Minibinder design against a winged helix-turn-helix transcriptional regulator

The target is a winged helix-turn-helix transcriptional regulator from Acidobacteriota.

Target sequence: MSLPHAITAVKSRMRQVAWRGLAPFGISPQQYQLLMAMAEKEERCHGDLARCTWMDKPTASRILRALQERGLVRSEADPAHRRRVLFSLEPKGVALAEALLEFRRFMREGMERGLAGEERQRLRALLGSVMDNLDRMEAELSGPAPEKP

Starting binder: MSAEELLEAARRELRGDDPDFEAFEALFDRFLDEVARQPGDQPRLFRLLRGVGRALREAFRRAARR

Here is the predicted structure of the unmutated complex.
């Protein structure tokens, strides 16, 4: 089993577990990710929210609109940057996010079960190295094609 | 019903060996609507919400063992 296949499988399984655990709250895993980002890191603008949740911008926009329609999130024009929109949690969004903190703990503790602290740190470092490699690969693909003899 | 009463009612649906997650969702949605209308005492509410979050985690653990 290749490393890319293993990473894809883990990500897919995390999403499946999250769907089951989030069902009683009536939200999707992507809605959960955006709510946690706004509660934990005070992410405000659309671009920052998309970046920190690893969503493409159209996907993040669609999810944020759904959260707005449910009264969980509000948006307003950024007075300092006229082309930016700022997002914040409405009071019911804050309450929901507070309840979701225990679900986040459940996910983390469940996934880390049986892993010693050193093993968790090493895994985190190895995944960081894979991310750095992907950043280099993307840069190579976005630049001018190198001439090959 | 007040936000706190709705939250306690939702928590009661998670008790025992057969939690009612659909009833919980309905009551929790009503709780959220009440918070939108009258946000109330945030520190007290957050303590209650942490308790509900723990109760839900335990209910999932019980349901998963079935």
């Amino acid at each position: 089993m290749s490393l890319p296949h293993a990473i894809t499988a883990v990500k897919s399984r995390m999403r499946q577990v999250a769907w089951r655990g989030l069902a009683p709250f009536g939200i999707s895993p992507q809605q959960y990710q955006l709510l946690m980002a706004m509660a934990e890191k005070e992410e405000r603008c659309h671009g920052d929210l998309a970046r920190c949740t690893w969503m493409d911008k159209p996907t993040a926009s669609r999810i944020l609109r759904a959260l707005q329609e449910r009264g969980l999130v509000r948006s307003e024009a950024d007075p300092a940057h006229r082309r930016r929109v700022l997002f914040s949690l409405e009071p019911k969004g804050v309450a929901l996010a507070e309840a979701l903190l225990e679900f986040r703990r459940f996910m983390r503790e469940g996934m880390e079960r049986g892993l010693a602290g050193e093993e968790r740190q090493r895994l985190r470092a190895l995944l960081g190295s894979v991310m750095d490699n992907l950043d280099r690969m993307e840069a190579e693909l976005s630049g001018p094609a190198p001439e090959k003899p | 019903m007040s936000a706190e009463e709705l939250l306690e009612a939702a928590r009661r649906e998670l008790r025992g060996d057969d939690p009612d997650f659909e009833a919980f969702e309905a009551l929790f949605d009503r709780f959220l609507d009440e918070v939108a209308r009258q946000p109330g005492d945030q520190p007290r509410l957050f303590r209650l919400l942490r308790g509900v979050g723990r109760a839900l985690r335990e209910a999932f653990r019980r349901a998963a063992r079935r």

All structures and binding outcomes here come from computation, not measurement.

Trial 1. Should D29G, F31R and F46Y be adopted, the target is predicted to be held far more weakly. In the parent (the best design so far), D29 on helix 2 has no steady partner, nearby F31 rests on target A95, and F46 on helix 3 meets target V94 and E98. The variant cannot be placed reliably. A charge at a nonpolar contact or a helix-loosening glycine could be responsible, but the effects are not separated. The starting binder remains the parent.

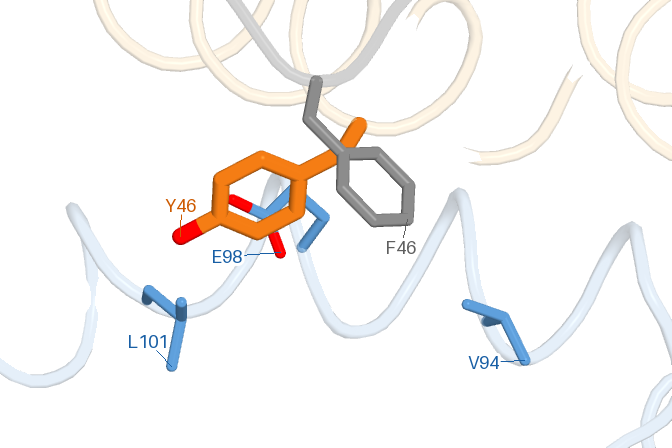
F46Y overlaid on the parent's pose near target V94, E98 and L101, with the old side chain gray, the new one orange and target residues blue. These views use one predicted model apiece and draw its polar contacts as dashes; a bond that most other predictions lack is treated as absent in the text.

Trial 2. Replacement D29W; predicted standing against the parent: far ahead. Where aspartate makes no lasting contact, tryptophan reaches from helix 2 to target R70, L72, K92 and L96 and hydrogen-bonds to the backbone of target F25. The indole probably suits this site because it can lie against leucines and the carbon stems of basic residues while donating a hydrogen bond. D29W is carried forward.

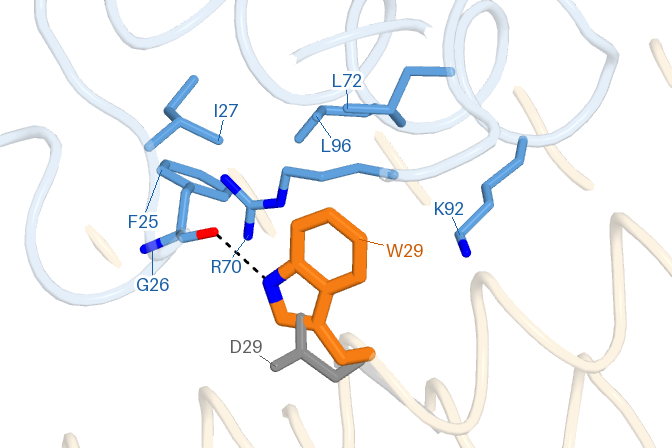
D29W among target F25, R70, L72, K92 and L96.

Trial 3. Basically, L32D pushes predicted binding sharply downward. The parent's L32, on helix 2, nestles against target K92, A95 and L96; with aspartate, no dependable complex emerges. Burying a carboxylate on this largely nonpolar patch likely costs more than the nearby lysine can repay. Leucine stays.

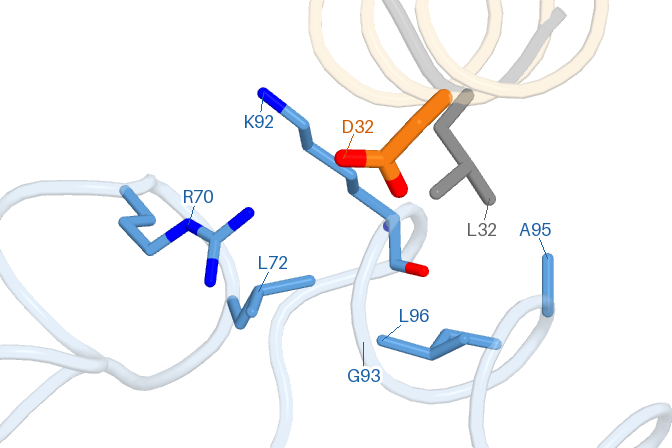
L32D overlaid on the parent's pose beside target K92, A95 and L96.

Trial 4. The L32R, D33Y, F60R variant is expected to bind far more weakly than the parent. It alters the leucine lying on target K92, A95 and L96, the helix 2 aspartate that forms a salt bridge with target K92, and the helix 3 ring touching target G21 and P24. Its binding position is uncertain. Charging two hydrophobic positions and removing an ion pair could each hurt, and the set is dropped.

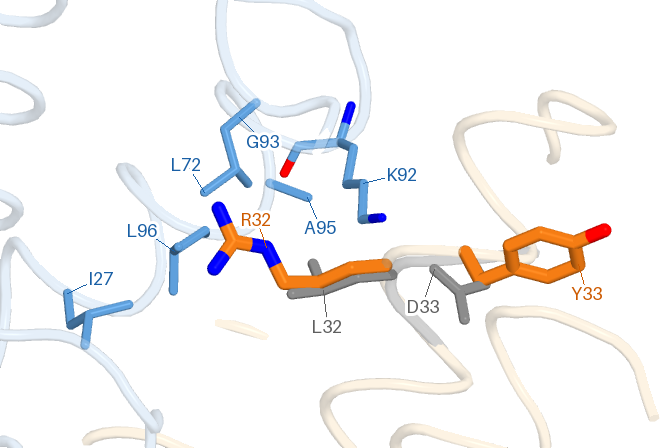
L32R and D33Y overlaid on the parent's pose near target L72, K92, A95 and L96.

Trial 5. If F46W is made, the binder is predicted to bind about equally well. The larger ring keeps target V94 and E98 and also reaches target A95. That extra contact brings no clear benefit, suggesting phenylalanine already covers the useful surface. The parent is unchanged.

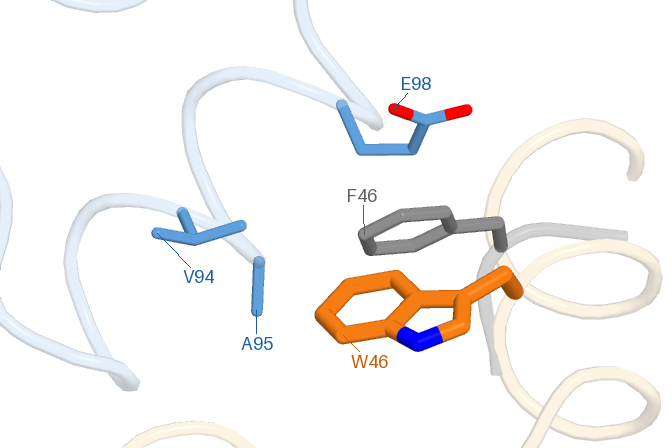
F46W with target V94, A95 and E98.

Trial 6. Should A36V, L49F and L56S be adopted, the modelled grip on the target becomes far weaker. On helix 2, V36 adds target P91 to alanine's contact with target K92. On helix 3, position 49 moves from target A95, E98 and A99 to target F25, E102, F103 and F106, while position 56 leaves target P24 and F25 and only grazes target R20. The whole binder shifts, and its F31 loses target A95. Crowding at 49 or lost hydrophobic cover at 56 may drive this. None is kept.

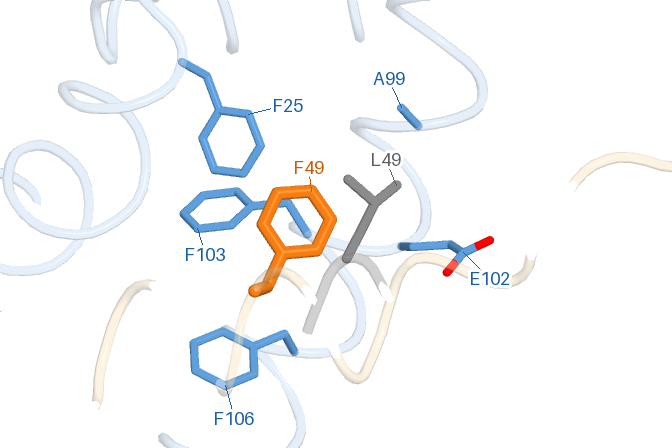
L49F near target F25, A99, E102, F103 and F106, with the parent overlaid on the variant's pose.

Trial 7. Replacement E25R; computed standing: it outperforms the parent. Glutamate on helix 2 touches target P24, and arginine retains this while extending to target G26. Its longer reach may fit this helix-to-loop turn better. Elsewhere, binder F24 loses target F25 and binder R57 loses a salt bridge to target E109, so the contacts explain the gain only partly. E25R joins D29W in the parent.

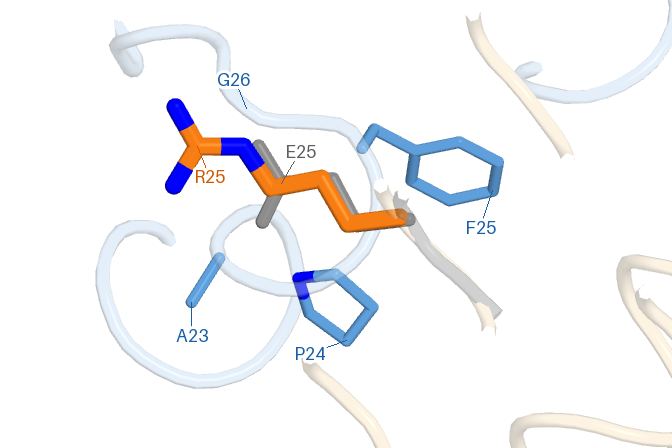
E25R alongside target A23, P24, F25 and G26.

Trial 8. Basically, F46Y leaves predicted binding where it is. Tyrosine lies against target V94 and E98 just as phenylalanine does, and its hydroxyl seems to add nothing. This points toward D29G, F31R or both as the trouble in trial 1, although the parent has changed since. F46 stays.

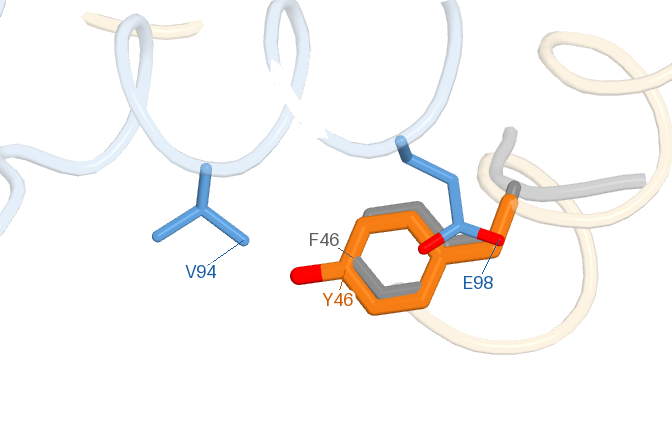
F46Y beside target V94 and E98.

Trial 9. The R54D variant is expected to bind on par with the parent. Arginine on helix 3 forms a salt bridge with target E102. Aspartate pairs with target R105 instead and makes a backbone hydrogen bond with target E102, though it brings like charges close. Binder R50 also loses its salt bridge to target E98, while binder R25 and V52 gain target F25. Gains and losses plausibly cancel, and R54 is retained.

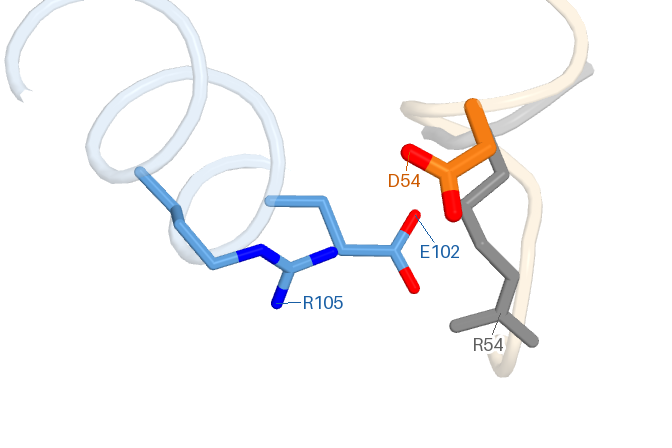
R54D with target E102 and R105.

Trial 10. If D18N is made, computed binding is about the same. Neither residue at this binder loop position has a lasting contact with the target, which is probably why removing the charge matters little. The parent stands.

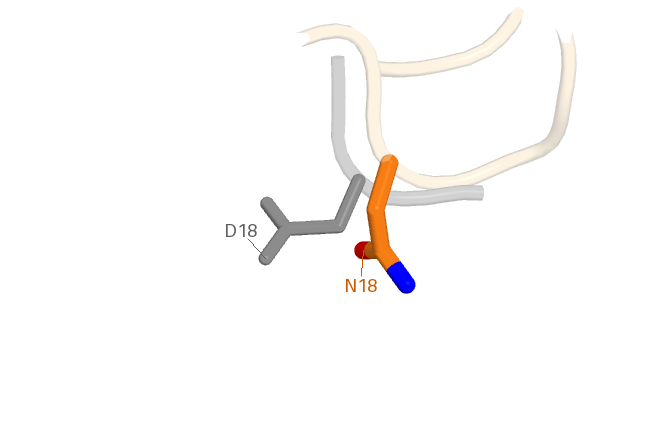
D18N, with no target residue near enough to draw.

Trial 11. Should P43E, L49A and A64R be adopted, the target is predicted to be held more tightly. All lie on helix 3, and positions 43 and 64 have no steady target contact before or after. A49 keeps target A95 but gives up leucine's contacts with target E98 and A99. Binder Q42 and F46 gain target P91 and binder R25 gains target F25, while binder A36 loses target K92 and binder F46 loses target E98. A smaller residue at 49 may let the helix settle differently, as might removing the proline, so credit belongs to the set. All three are carried forward.

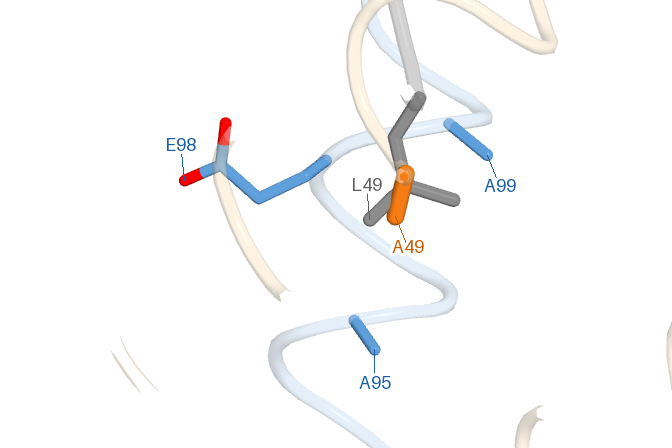
L49A facing target A95, E98 and A99.

Trial 12. Replacement L56F; predicted standing: it underperforms the parent. Both side chains touch target P24 and F25, but the neighbours rearrange. Binder V52, R57 and F60 lose packing against target A99, E102 and P24, respectively, although binder F24 gains target F25 and binder F60 gains target F106. The rigid ring may be too bulky for helix 3 to sit well. L56 stays.

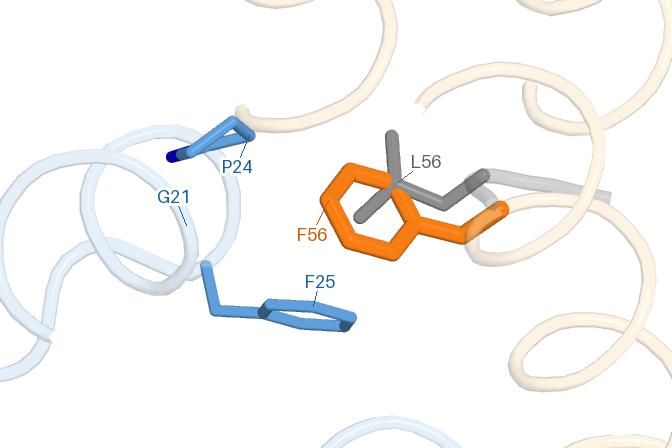
L56F near target G21, P24 and F25.

Trial 13. Basically, W29D pushes computed binding steeply downward. Aspartate merely brushes target F25, giving up the backbone hydrogen bond there and the packing against target R70, L72, K92 and L96. This reversal of trial 2 supports the idea that the site rewards a large ring, which a short acid cannot imitate. W29 is retained.

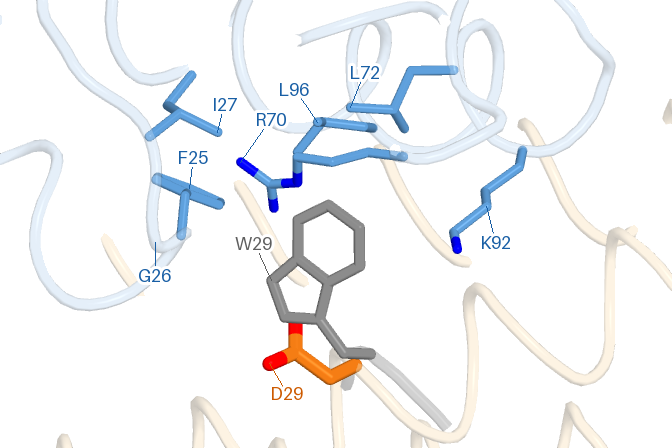
W29D among target F25, R70, L72, K92 and L96.

Trial 14. The Q42I, R50D, G53N variant is expected to show far weaker binding than the parent. Along helix 3, I42 loses glutamine's contact with target P91, and D50 loses arginine's salt bridge to target E98. Where glycine hardly reaches the target, N53 hydrogen-bonds to the backbone of target A99 and leans on target E102, yet binder A49 and V52 lose target A95 and A99. An acid facing glutamates, or a new side chain in a tight gap, could outweigh that bond. The set is dropped.

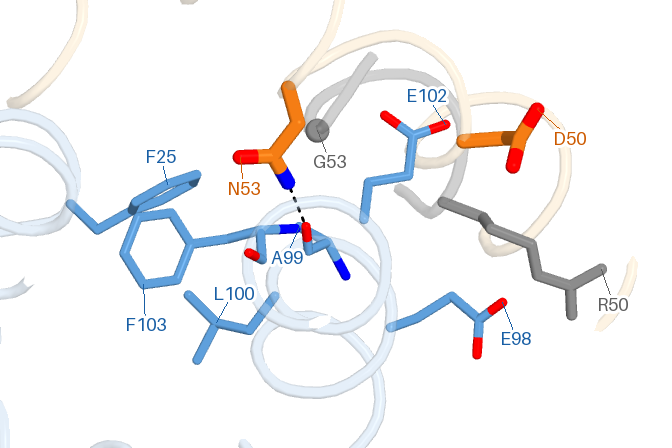
G53N and R50D near target E98, A99 and E102.

Trial 15. If F28D, R54W and F60K are made, the binder is predicted to bind far worse. In the parent, F28 on helix 2 sits among target F25, L96 and A99, R54 meets target E102, and F60 covers target P24. The variant finds no convincing placement. Exchanging interface rings for charges is a likely cause, though no replacement is isolated. The parent stands.

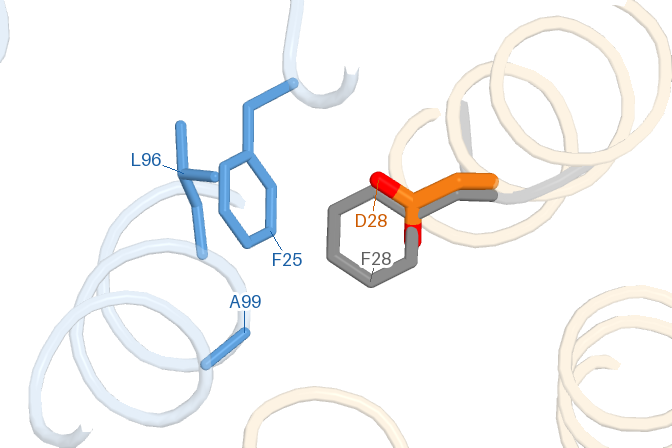
F28D overlaid on the parent's pose with target F25, L96 and A99.

Trial 16. Should F46N, A49V and L56S be adopted, the target is expected to be held more weakly. N46 touches target E98 in place of the ring's contacts with target P91, V94 and A95. V49 trades target A95 for target E98 and A99, and S56 keeps target F25 but loses target P24. Smaller polar residues at 46 and 56 may leave nonpolar surface uncovered, and added bulk at 49 could contribute. None is kept.

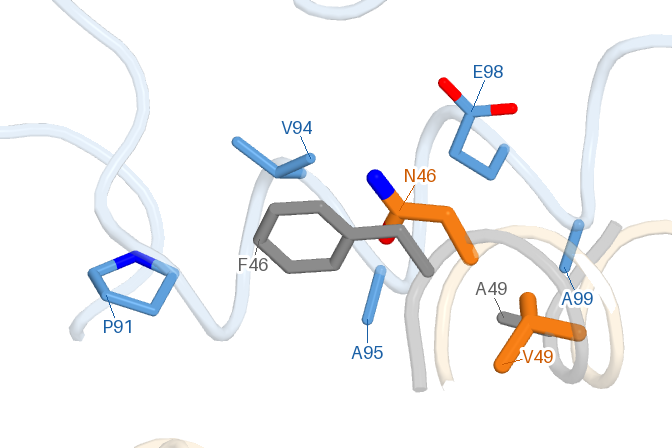
F46N and A49V with target P91, V94, A95, E98 and A99.

Trial 17. Replacement A36L; modelled standing against the parent: behind it. Alanine scarcely meets target K92, whereas leucine presses on target P91 and K92, and binder V35 loses target A95. The extra bulk may prop this end of helix 2 away from the target. A36 stays.

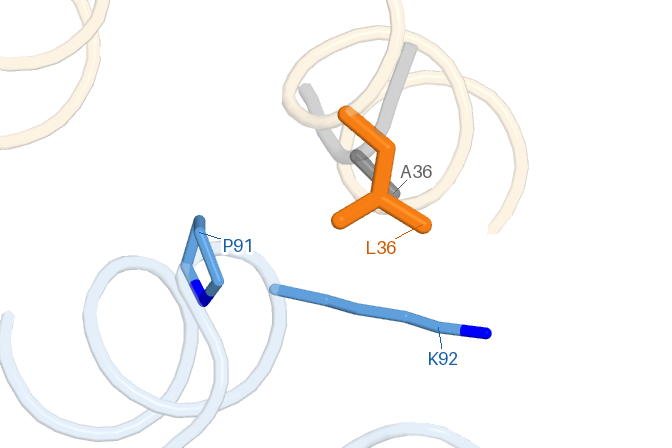
A36L beside target P91 and K92.

Trial 18. Basically, F24L pushes predicted binding far downward. The helix 2 phenylalanine rests against target P24, which leucine only skims. Binder V52 and R57 also lose packing on target A99 and E102, while binder F60 gains target F106. Aromatic faces pair well with proline rings, so hydrophobicity alone is probably insufficient here. F24 is retained.

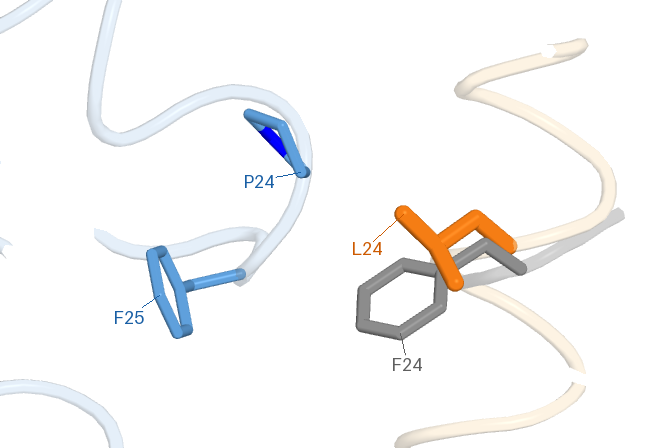
F24L near target P24 and F25.

The best design comes from trial 11. It carries E25R, D29W, P43E, L49A and A64R, has a confidently modelled interface, and is predicted to bind far better than the start.

Final binder: MSAEELLEAARRELRGDDPDFEAFRALFWRFLDEVARQPGDQERLFRLARGVGRALREAFRRARRR

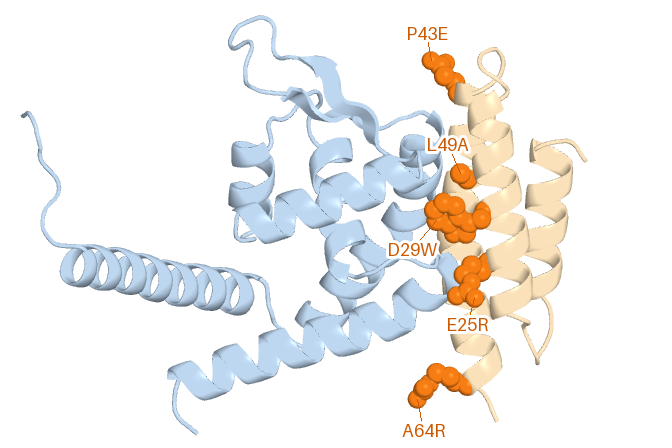
The final complex, with the target pale blue, the binder pale orange and side chains that differ from the start as orange spheres.

The predictions favor a hydrophobic, aromatic face on binder helix 2. The clearest support is for tryptophan at 29, packing against target R70, L72, K92 and L96 and bonding to the backbone of target F25; phenylalanine at 24 against target P24; and leucine at 32 against target A95 and L96. Arginine is preferred to glutamate at binder position 25. Binder F28 and F60 add nonpolar contacts and binder D33 pairs with target K92, though these are changed only in groups.

On helix 3, the predictions favor modest size and nonpolar cover: leucine at 56 over target P24 and F25, and an aromatic ring at 46 near target V94, where phenylalanine, tyrosine and tryptophan do about equally well. Grouped replacements tentatively support small residues at 49 and 53. Binder R50 and R57 complement the acidic stripe of target E98, E102 and E109, while binder position 54 tolerates either charge.

The predictions disfavor aspartate at binder positions 29 and 32, leucine at 24, and the extra bulk of leucine at 36 or phenylalanine at 56. Charges elsewhere on the nonpolar face look risky, as does any added contact that unseats its neighbours.